Fitting a minibinder to a DUF192 domain-containing protein

The site on this DUF192 domain-containing protein mixes oily phenylalanine and methionine side chains with histidines and positively charged residues, spread over helix and loops. A binder has to cover the nonpolar surface without stranding polar groups away from water. Here a 93-residue minibinder faces the site with its second and third helices.

Target sequence: MVQVRKKANKRVLWPYCATASTHFRKMKGIMFKKAFEPLLFDFDEEGTRRNAIHSFFCPQFDAVFLDSSKKIVDVIPQIKPWNPFIVPAKPARYLIETPAGDAKRVRVKIGMQLEWK

Starting binder: EEEEEEEEIEEIEEEADEYMEDDDEEEEKFAGFIRYLIKQMRIVKRLSKDGSDDSEESKKFLLMPLHAFLKMLKKKNKPELVKFVERLIKIIQ

This is the structural model for those sequences.
């Protein structure tokens, strides 16, 4: 678990964010869950289509994509299940998947710099 | 046998690349998902070679979206993409 904060003022966005630390965990993601803690992914390499995600067997969620410097580059709220191909609008290295509505609740914005530890 | 599987995977990847260059946005998205699945298949194959405990569970979480996608493609009448997905399922199983 890591804490995710806005870098500029240290405001805590998510006090508990799970990490997808293995390839299996990244493949499973939030599949078959009704309730989940925010989940952080590292794609290892920055990209758009190569870092696309799917929502098969997933609950509805928000996707927050960040670049290599941990700056938010895309926010896709209210992703419905059964979507095969969801692509960040800008090159992303990191992804935070949250329960639907959380991105608005914590007031994420494109361009916002995050940090986690 | 592994050489034949890798040749099959490379062939599917090349054909999917052709679809990703298409102006049809929907078919580009479906081909993009096929490329994503090929990437995951290569990871699962490597995990199986290494004797990783995760290899069989990884196959499960790869095959389930694959079968759901196959059903979706059949509904949308996408026979060329159905062929690609059926070939991928056969390789993984």
């Amino acid at each position: 678990m890591v804490q995710v904060r806005k870098k500029a003022n240290k405001r805590v966005l998510w006090p508990y964010c799970a990490t997808a630390s293995t390839h299996f965990r990244k493949m499973k993601g939030i599949m078959f869950k009704k309730a989940f803690e925010p989940l952080l992914f590292d794609f290892d390499e920055e990209g758009t289509r190569r870092n696309a995600i799917h929502s098969f067997f997933c609950p509805q969620f928000d996707a927050v994509f960040l670049d290599s410097s941990k700056k938010i580059v895309d926010v896709i709220p209210q992703i419905k299940p059964w979507n095969p191909f969801i692509v960040p609008a800008k090159p992303a290295r990191y992804l935070i998947e949250t329960p639907a509505g959380d991105a608005k609740r914590v007031r994420v914005k494109i361009g916002m710099q995050l940090e986690w530890k | 046998e592994e050489e034949e599987e890798e040749e099959e995977i490379e062939e599917i990847e090349e054909e999917a690349d052709e679809y990703m260059e298409d102006d049809d946005e929907e078919e580009e998205k479906f081909a993009g998902f096929i490329r994503y699945l090929i990437k995951q298949m290569r990871i699962v194959k490597r995990l199986s070679k290494d004797g990783s405990d995760d290899s069989e569970e990884s196959k499960k979480f790869l095959l389930m979206p694959l079968h759901a996608f196959l059903k979706m493609l059949k509904k949308k009448n996408k026979p060329e993409l159905v062929k690609f997905v059926e070939r991928l399922i056969k390789i993984i199983q």

All structures and binding changes come from a computer model's assessment of each variant, not from measurement. Each design mutates the parent sequence, meaning the best binder so far. Mutations are always in the binder, and the target's residues are labelled as such.

1. What does Phe33→His/Arg46→Thr do? Phe33 rests against target His54, Phe56 and Pro84, while Arg46 has no lasting contact. Result: the design is predicted to bind about as tightly, so the parent sequence stays. His33 keeps those neighbours and hydrogen-bonds to the backbone of target Pro84, suggesting that another flat ring can serve here.

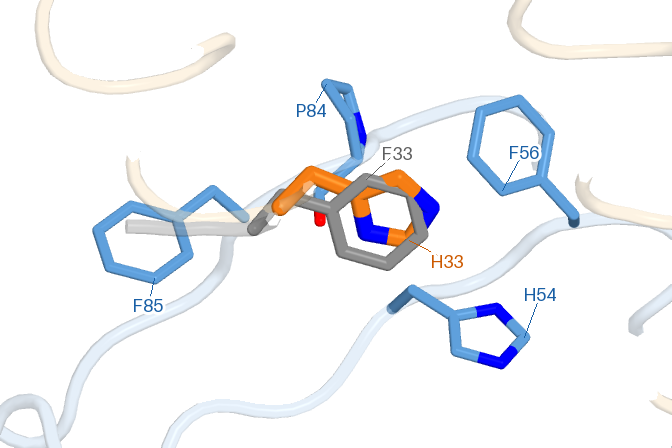
Phe33→His beside target His54, Phe56 and Pro84, with the old side chain gray, the new one orange and target residues blue. These views use one predicted model apiece and draw its polar contacts as dashes; the text goes by what most predictions agree on, which may be fewer bonds.

2. How does Gly32→Asp/Asp54→Leu/Ser58→Trp fare? Gly32 grazes target Phe85, Asp54 lies against target Phe24, and Ser58 brushes target Phe24 and Met27. Result: this variant is predicted to bind far more weakly and is dropped. It has no reliable placement on the target. Tryptophan may be too bulky at position 58, though any of the mutations could be responsible.

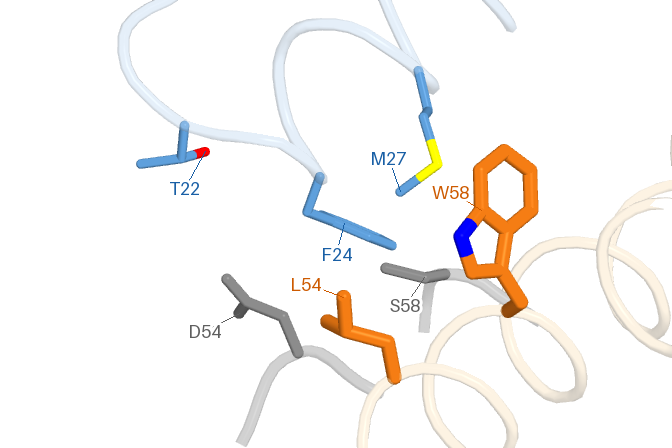
Ser58→Trp and Asp54→Leu with target Thr22, Phe24 and Met27.

3. What about Asp54→Glu/Ser58→Ala, at the same positions beside target Phe24 and Met27? Result: the design is predicted to bind more tightly and becomes the parent sequence. Glu54 hydrogen-bonds to the backbone of target His23 and Phe24, while Ala58 keeps serine's light contacts. Glutamate's extra carbon probably lets it reach free backbone NH groups at the start of a target helix, and alanine may steady the binder's own helix.

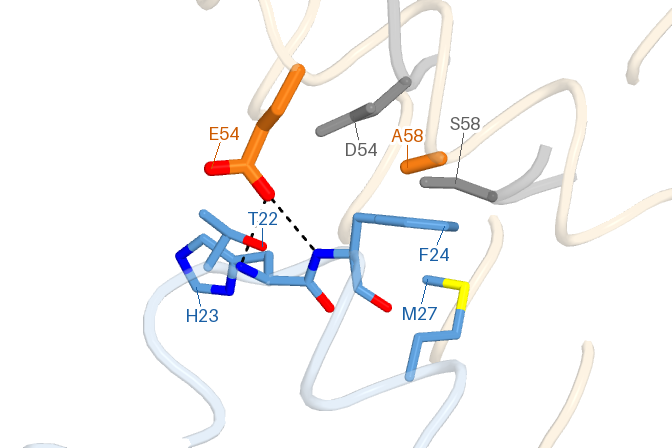
Asp54→Glu/Ser58→Ala with target Thr22, His23, Phe24 and Met27.

4. What follows from Gln40→Asn/Arg42→Ser? Gln40 leans on target Met27, and Arg42 has no regular partner on the target. Result: predicted to bind far more weakly, the design is set aside. No dependable complex emerges, so contacts cannot explain the loss. Both new residues favor helices less than those they replace, which may unsettle the second helix.

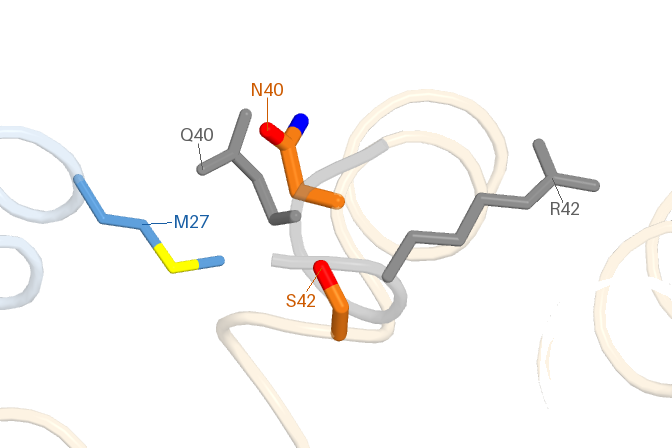
Gln40→Asn/Arg42→Ser with target Met27.

5. Does Phe33→Met/Glu54→Arg change binding? Phe33 now touches target His54, Phe56 and Phe57, and Glu54 bonds to the backbone of target His23 and Phe24. Result: the variant is predicted to bind far more weakly and is not kept. Arg54 lies against target Phe24 without those bonds, and Met33 trades target Phe57 for Pro84. Arginine's side chain cannot accept hydrogen bonds from the backbone, a likely cause, although losing the ring may also matter.

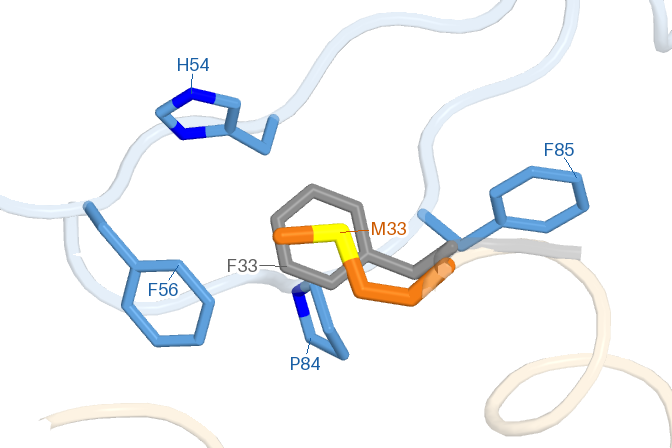
Phe33→Met with target His54, Phe56 and Pro84, the old binder overlaid on the new pose.

6. What happens with Gly32→Arg/Tyr36→Trp? Gly32 just reaches target Pro84, and Tyr36 touches and hydrogen-bonds to target His54. Result: the design is predicted to bind far more tightly, and both mutations enter the parent sequence. Arg32 lies along target Pro84 and Phe85, despite the like charge of target Arg49 nearby, and Trp36 stays against target His54. Both probably bury more surface, and replacing glycine may stiffen the helix.

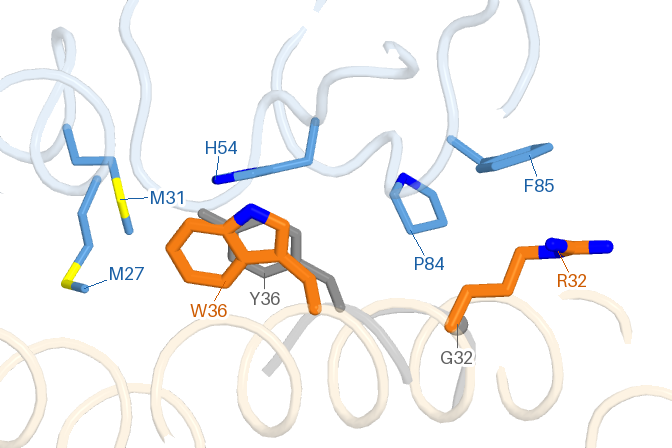
Gly32→Arg/Tyr36→Trp with target Met27, Met31, His54, Pro84 and Phe85.

7. How does Gln40→Tyr/Glu54→Ser/Ala68→Leu compare? Gln40 meets target Met27, Glu54 holds the target backbone, and Ala68 sits against target Phe32 and Phe57. Result: it is predicted to bind far more weakly, leaving the parent sequence unchanged. The binder's position is uncertain. Serine may be too short for the backbone bonds, or the two larger residues may crowd the interface.

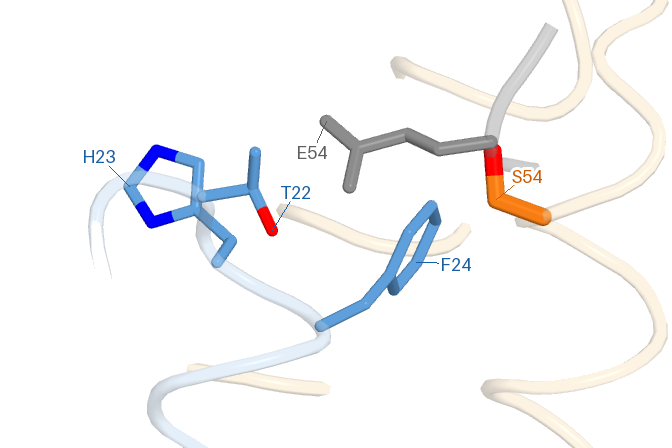
Glu54→Ser with target Thr22, His23 and Phe24.

8. What is the effect of Gln40→Ser/Leu47→Glu, where Gln40 contacts target Met27 and Leu47 contacts target His23? Result: the design is predicted to bind far more weakly and is discarded. The model finds no convincing arrangement. A charge in place of leucine's nonpolar contact could be costly, but this pair cannot separate the mutations.

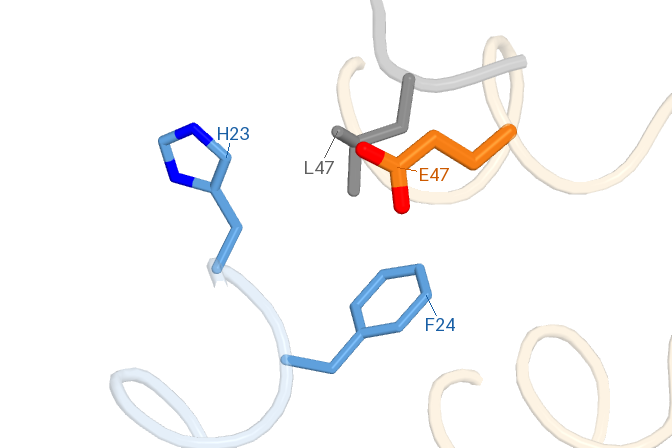
Leu47→Glu with target His23 and Phe24.

9. And Lys29→Ser/Leu47→Glu? Lys29 rests on target Pro84, and Leu47 on target His23. Result: this design too is predicted to bind far more weakly and is dropped. Both new residues keep those neighbours, but binder Glu54 loses its bonds to the target backbone. Glu47, shared with design 8, is the likelier cause, perhaps because it repels Glu54.

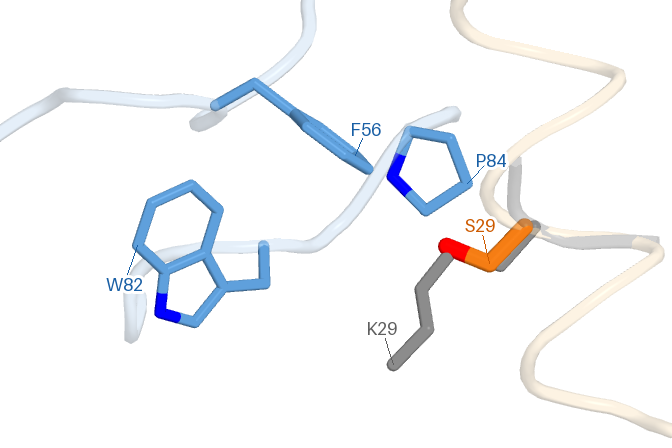
Lys29→Ser with target Phe56, Trp82 and Pro84.

10. What does Phe30→Ile/Trp36→Arg bring? Phe30 adjoins target Phe56, and Trp36 adjoins target His54. Result: the parent sequence stays, as the variant is predicted to bind far more weakly. There is no trustworthy complex to inspect, but removing two aromatic rings plausibly spoils the fit against the target's own rings.

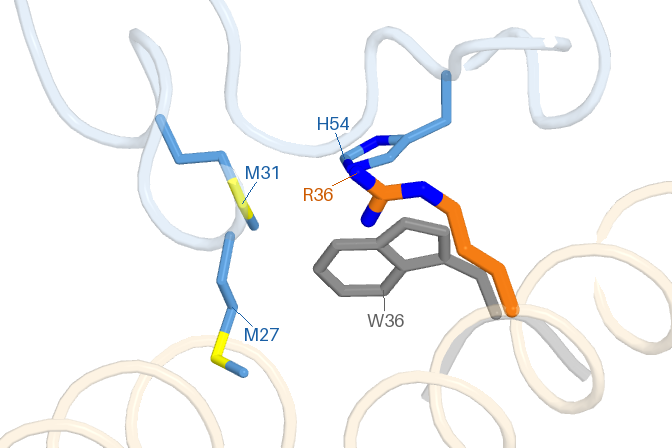
Trp36→Arg with target Met27, Met31 and His54, the variant overlaid on the earlier design's pose.

11. How does the binder respond to Trp36→His/Ala58→Leu/Met64→Tyr? Trp36 touches target His54, Ala58 target Phe24 and Met27, and Met64 target Phe32. Result: it is predicted to bind far more weakly, and no mutation is kept. Its placement is unresolved. Histidine may cover too little at position 36, while leucine may overfill position 58, as suspected for tryptophan in design 2.

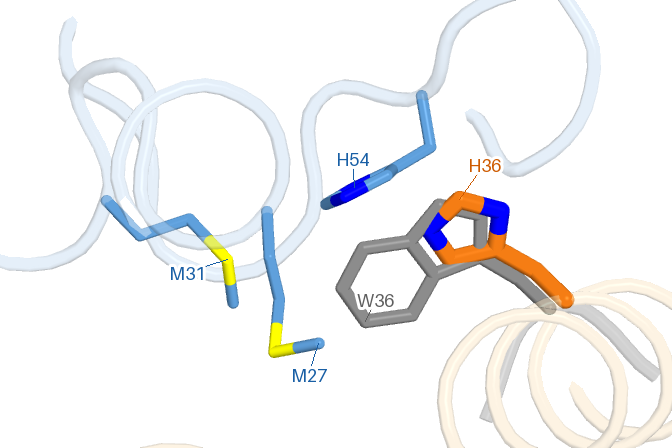
Trp36→His with target Met27, Met31 and His54, the variant overlaid on the earlier design's pose.

12. What comes of Lys29→Ser/Glu57→Gln/Pro65→Thr? Lys29 contacts target Pro84, Glu57 target Phe24, and Pro65 target Met31, Phe32 and Phe57. Result: the design is predicted to bind more tightly and takes over as the parent sequence. Ser29 and Gln57 keep the same partners, Thr65 retains both phenylalanines, and binder Trp36 gains target Met31. Proline interrupts a helix's hydrogen bonding, so its removal may help the third helix settle, though no design tests it alone.

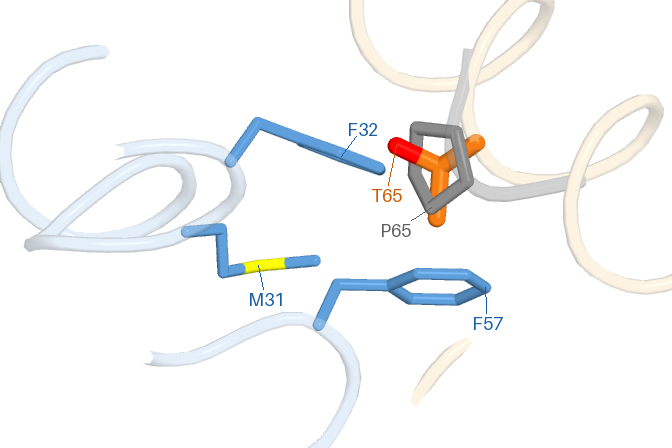
Pro65→Thr with target Met31, Phe32 and Phe57.

13. Does Val44→Thr/Met64→Lys/Met72→Val alter binding? Val44 skims target Met27, Met64 meets target Phe32, and Met72 meets target Trp82. Result: predicted binding is essentially unchanged, and the parent sequence stands. Thr44 hydrogen-bonds to target His23, Lys64 still touches target Phe32, and Val72 contacts target Phe57 instead. Lysine's carbon chain probably stands in for methionine.

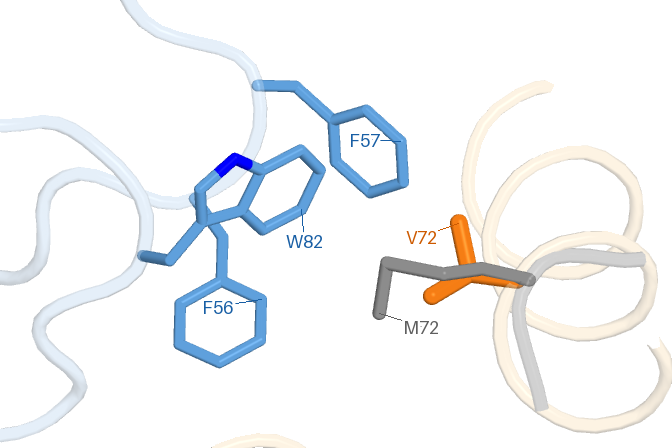
Met72→Val with target Phe56, Phe57 and Trp82.

14. What about Gln40→Ser/Met64→Lys, whose original residues touch target Met27 and Phe32, respectively? Result: the design is predicted to bind about as tightly and is not adopted. Both contacts survive. Glutamine therefore seems dispensable at position 40, which adds to the suspicion on Glu47 in design 8.

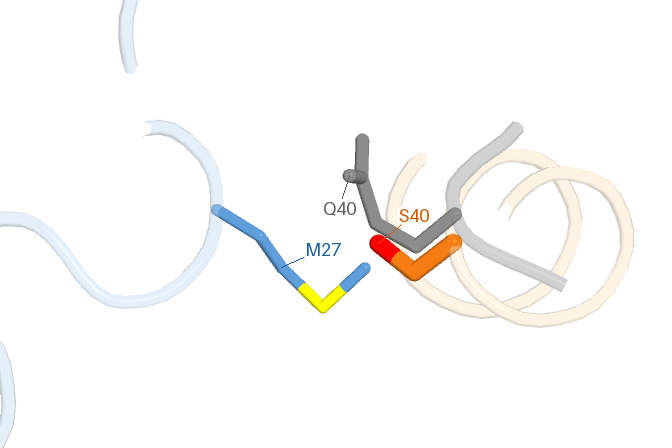
Gln40→Ser with target Met27.

15. How does Ser29→Glu/Phe69→Leu fare? Ser29 lies on target Pro84, and Phe69 against target Phe56 and Phe57. Result: the variant is predicted to bind more weakly and is left behind. Glu29 keeps its contact, but Leu69 only grazes target Phe57. Lost contact between aromatic rings is a likely reason, although the new charge may contribute.

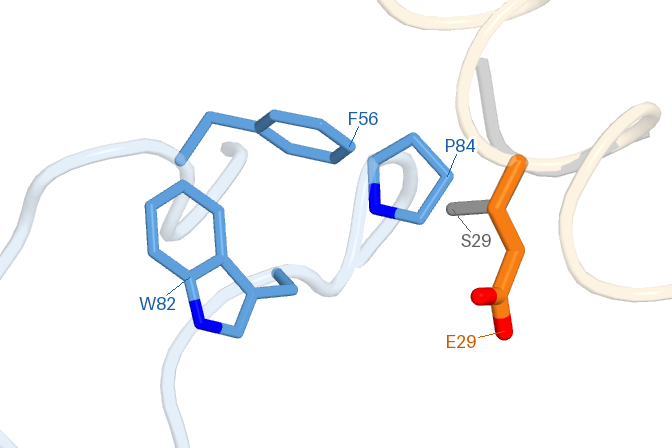
Ser29→Glu with target Phe56, Trp82 and Pro84.

16. What does Arg32→Tyr/Thr65→Lys do? Arg32 covers target Pro84 and Phe85, and Thr65 sits against target Phe32 and Phe57. Result: predicted to bind far more weakly, this design is not carried forward. The model cannot place it with confidence. A long, charged lysine probably fits poorly among the phenylalanines, but an effect of Tyr32 cannot be excluded.

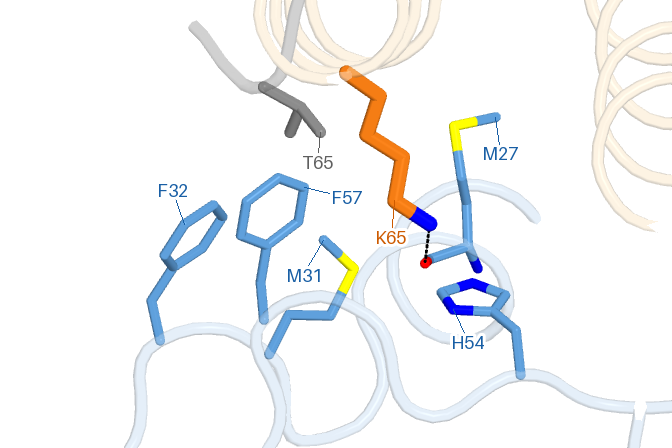
Thr65→Lys with target Met31, Phe32, His54 and Phe57.

17. What happens with Trp36→Gln/Lys39→Gln? Trp36 spans target Met27, Met31 and His54, while Lys39 scarcely reaches target Arg50. Result: the design is predicted to bind far more weakly, so the parent sequence is retained. Gln36 keeps target His54 and hydrogen-bonds to the backbone of target Pro84 but leaves both methionines, and Gln39 makes no lasting contact. The new bond apparently cannot replace tryptophan's broad nonpolar surface.

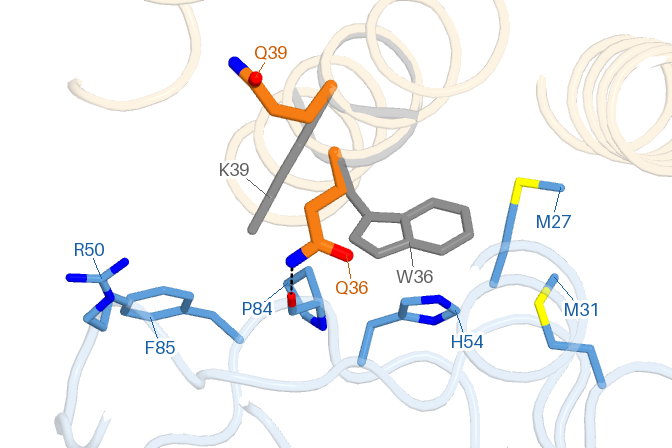
Trp36→Gln/Lys39→Gln with target Met27, Met31, Arg50, His54 and Pro84.

The best overall is design 12, which carries Lys29→Ser/Gly32→Arg/Tyr36→Trp/Asp54→Glu/Glu57→Gln/Ser58→Ala/Pro65→Thr. It is predicted to bind far more tightly than the starting binder, with a confidently modelled interface.

Final binder: EEEEEEEEIEEIEEEADEYMEDDDEEEESFARFIRWLIKQMRIVKRLSKDGSDESEQAKKFLLMTLHAFLKMLKKKNKPELVKFVERLIKIIQ

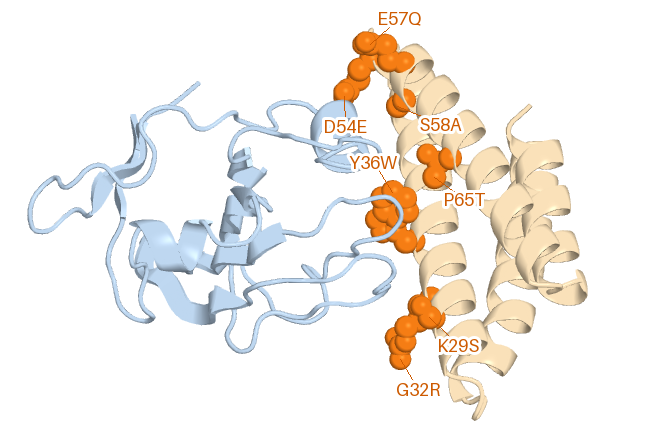
The final complex, with the target pale blue, the binder pale orange and side chains that differ from the start as orange spheres.

For this target, the predictions favor an aromatic binder face with a polar anchor. Trp36 covers target Met27, Met31 and His54, while Phe30, Phe33 and Phe69 gather around target Phe56 and Phe57. Phe61, never mutated, reaches from target Phe24 to Phe32. Glu54 supplies the anchor by bonding to the backbone of target His23 and Phe24.

Around these, the predictions favor arginine at binder position 32, nonpolar leucine at 47, small alanine at 58 and compact threonine at 65, while 44, 64 and 72 appear more tolerant. They disfavor replacing Trp36 with a polar residue, giving up Glu54 or the ring at 69, adding bulk at 58, and placing an acid at 47 or lysine at 65. Because every design combines mutations, each preference remains an inference.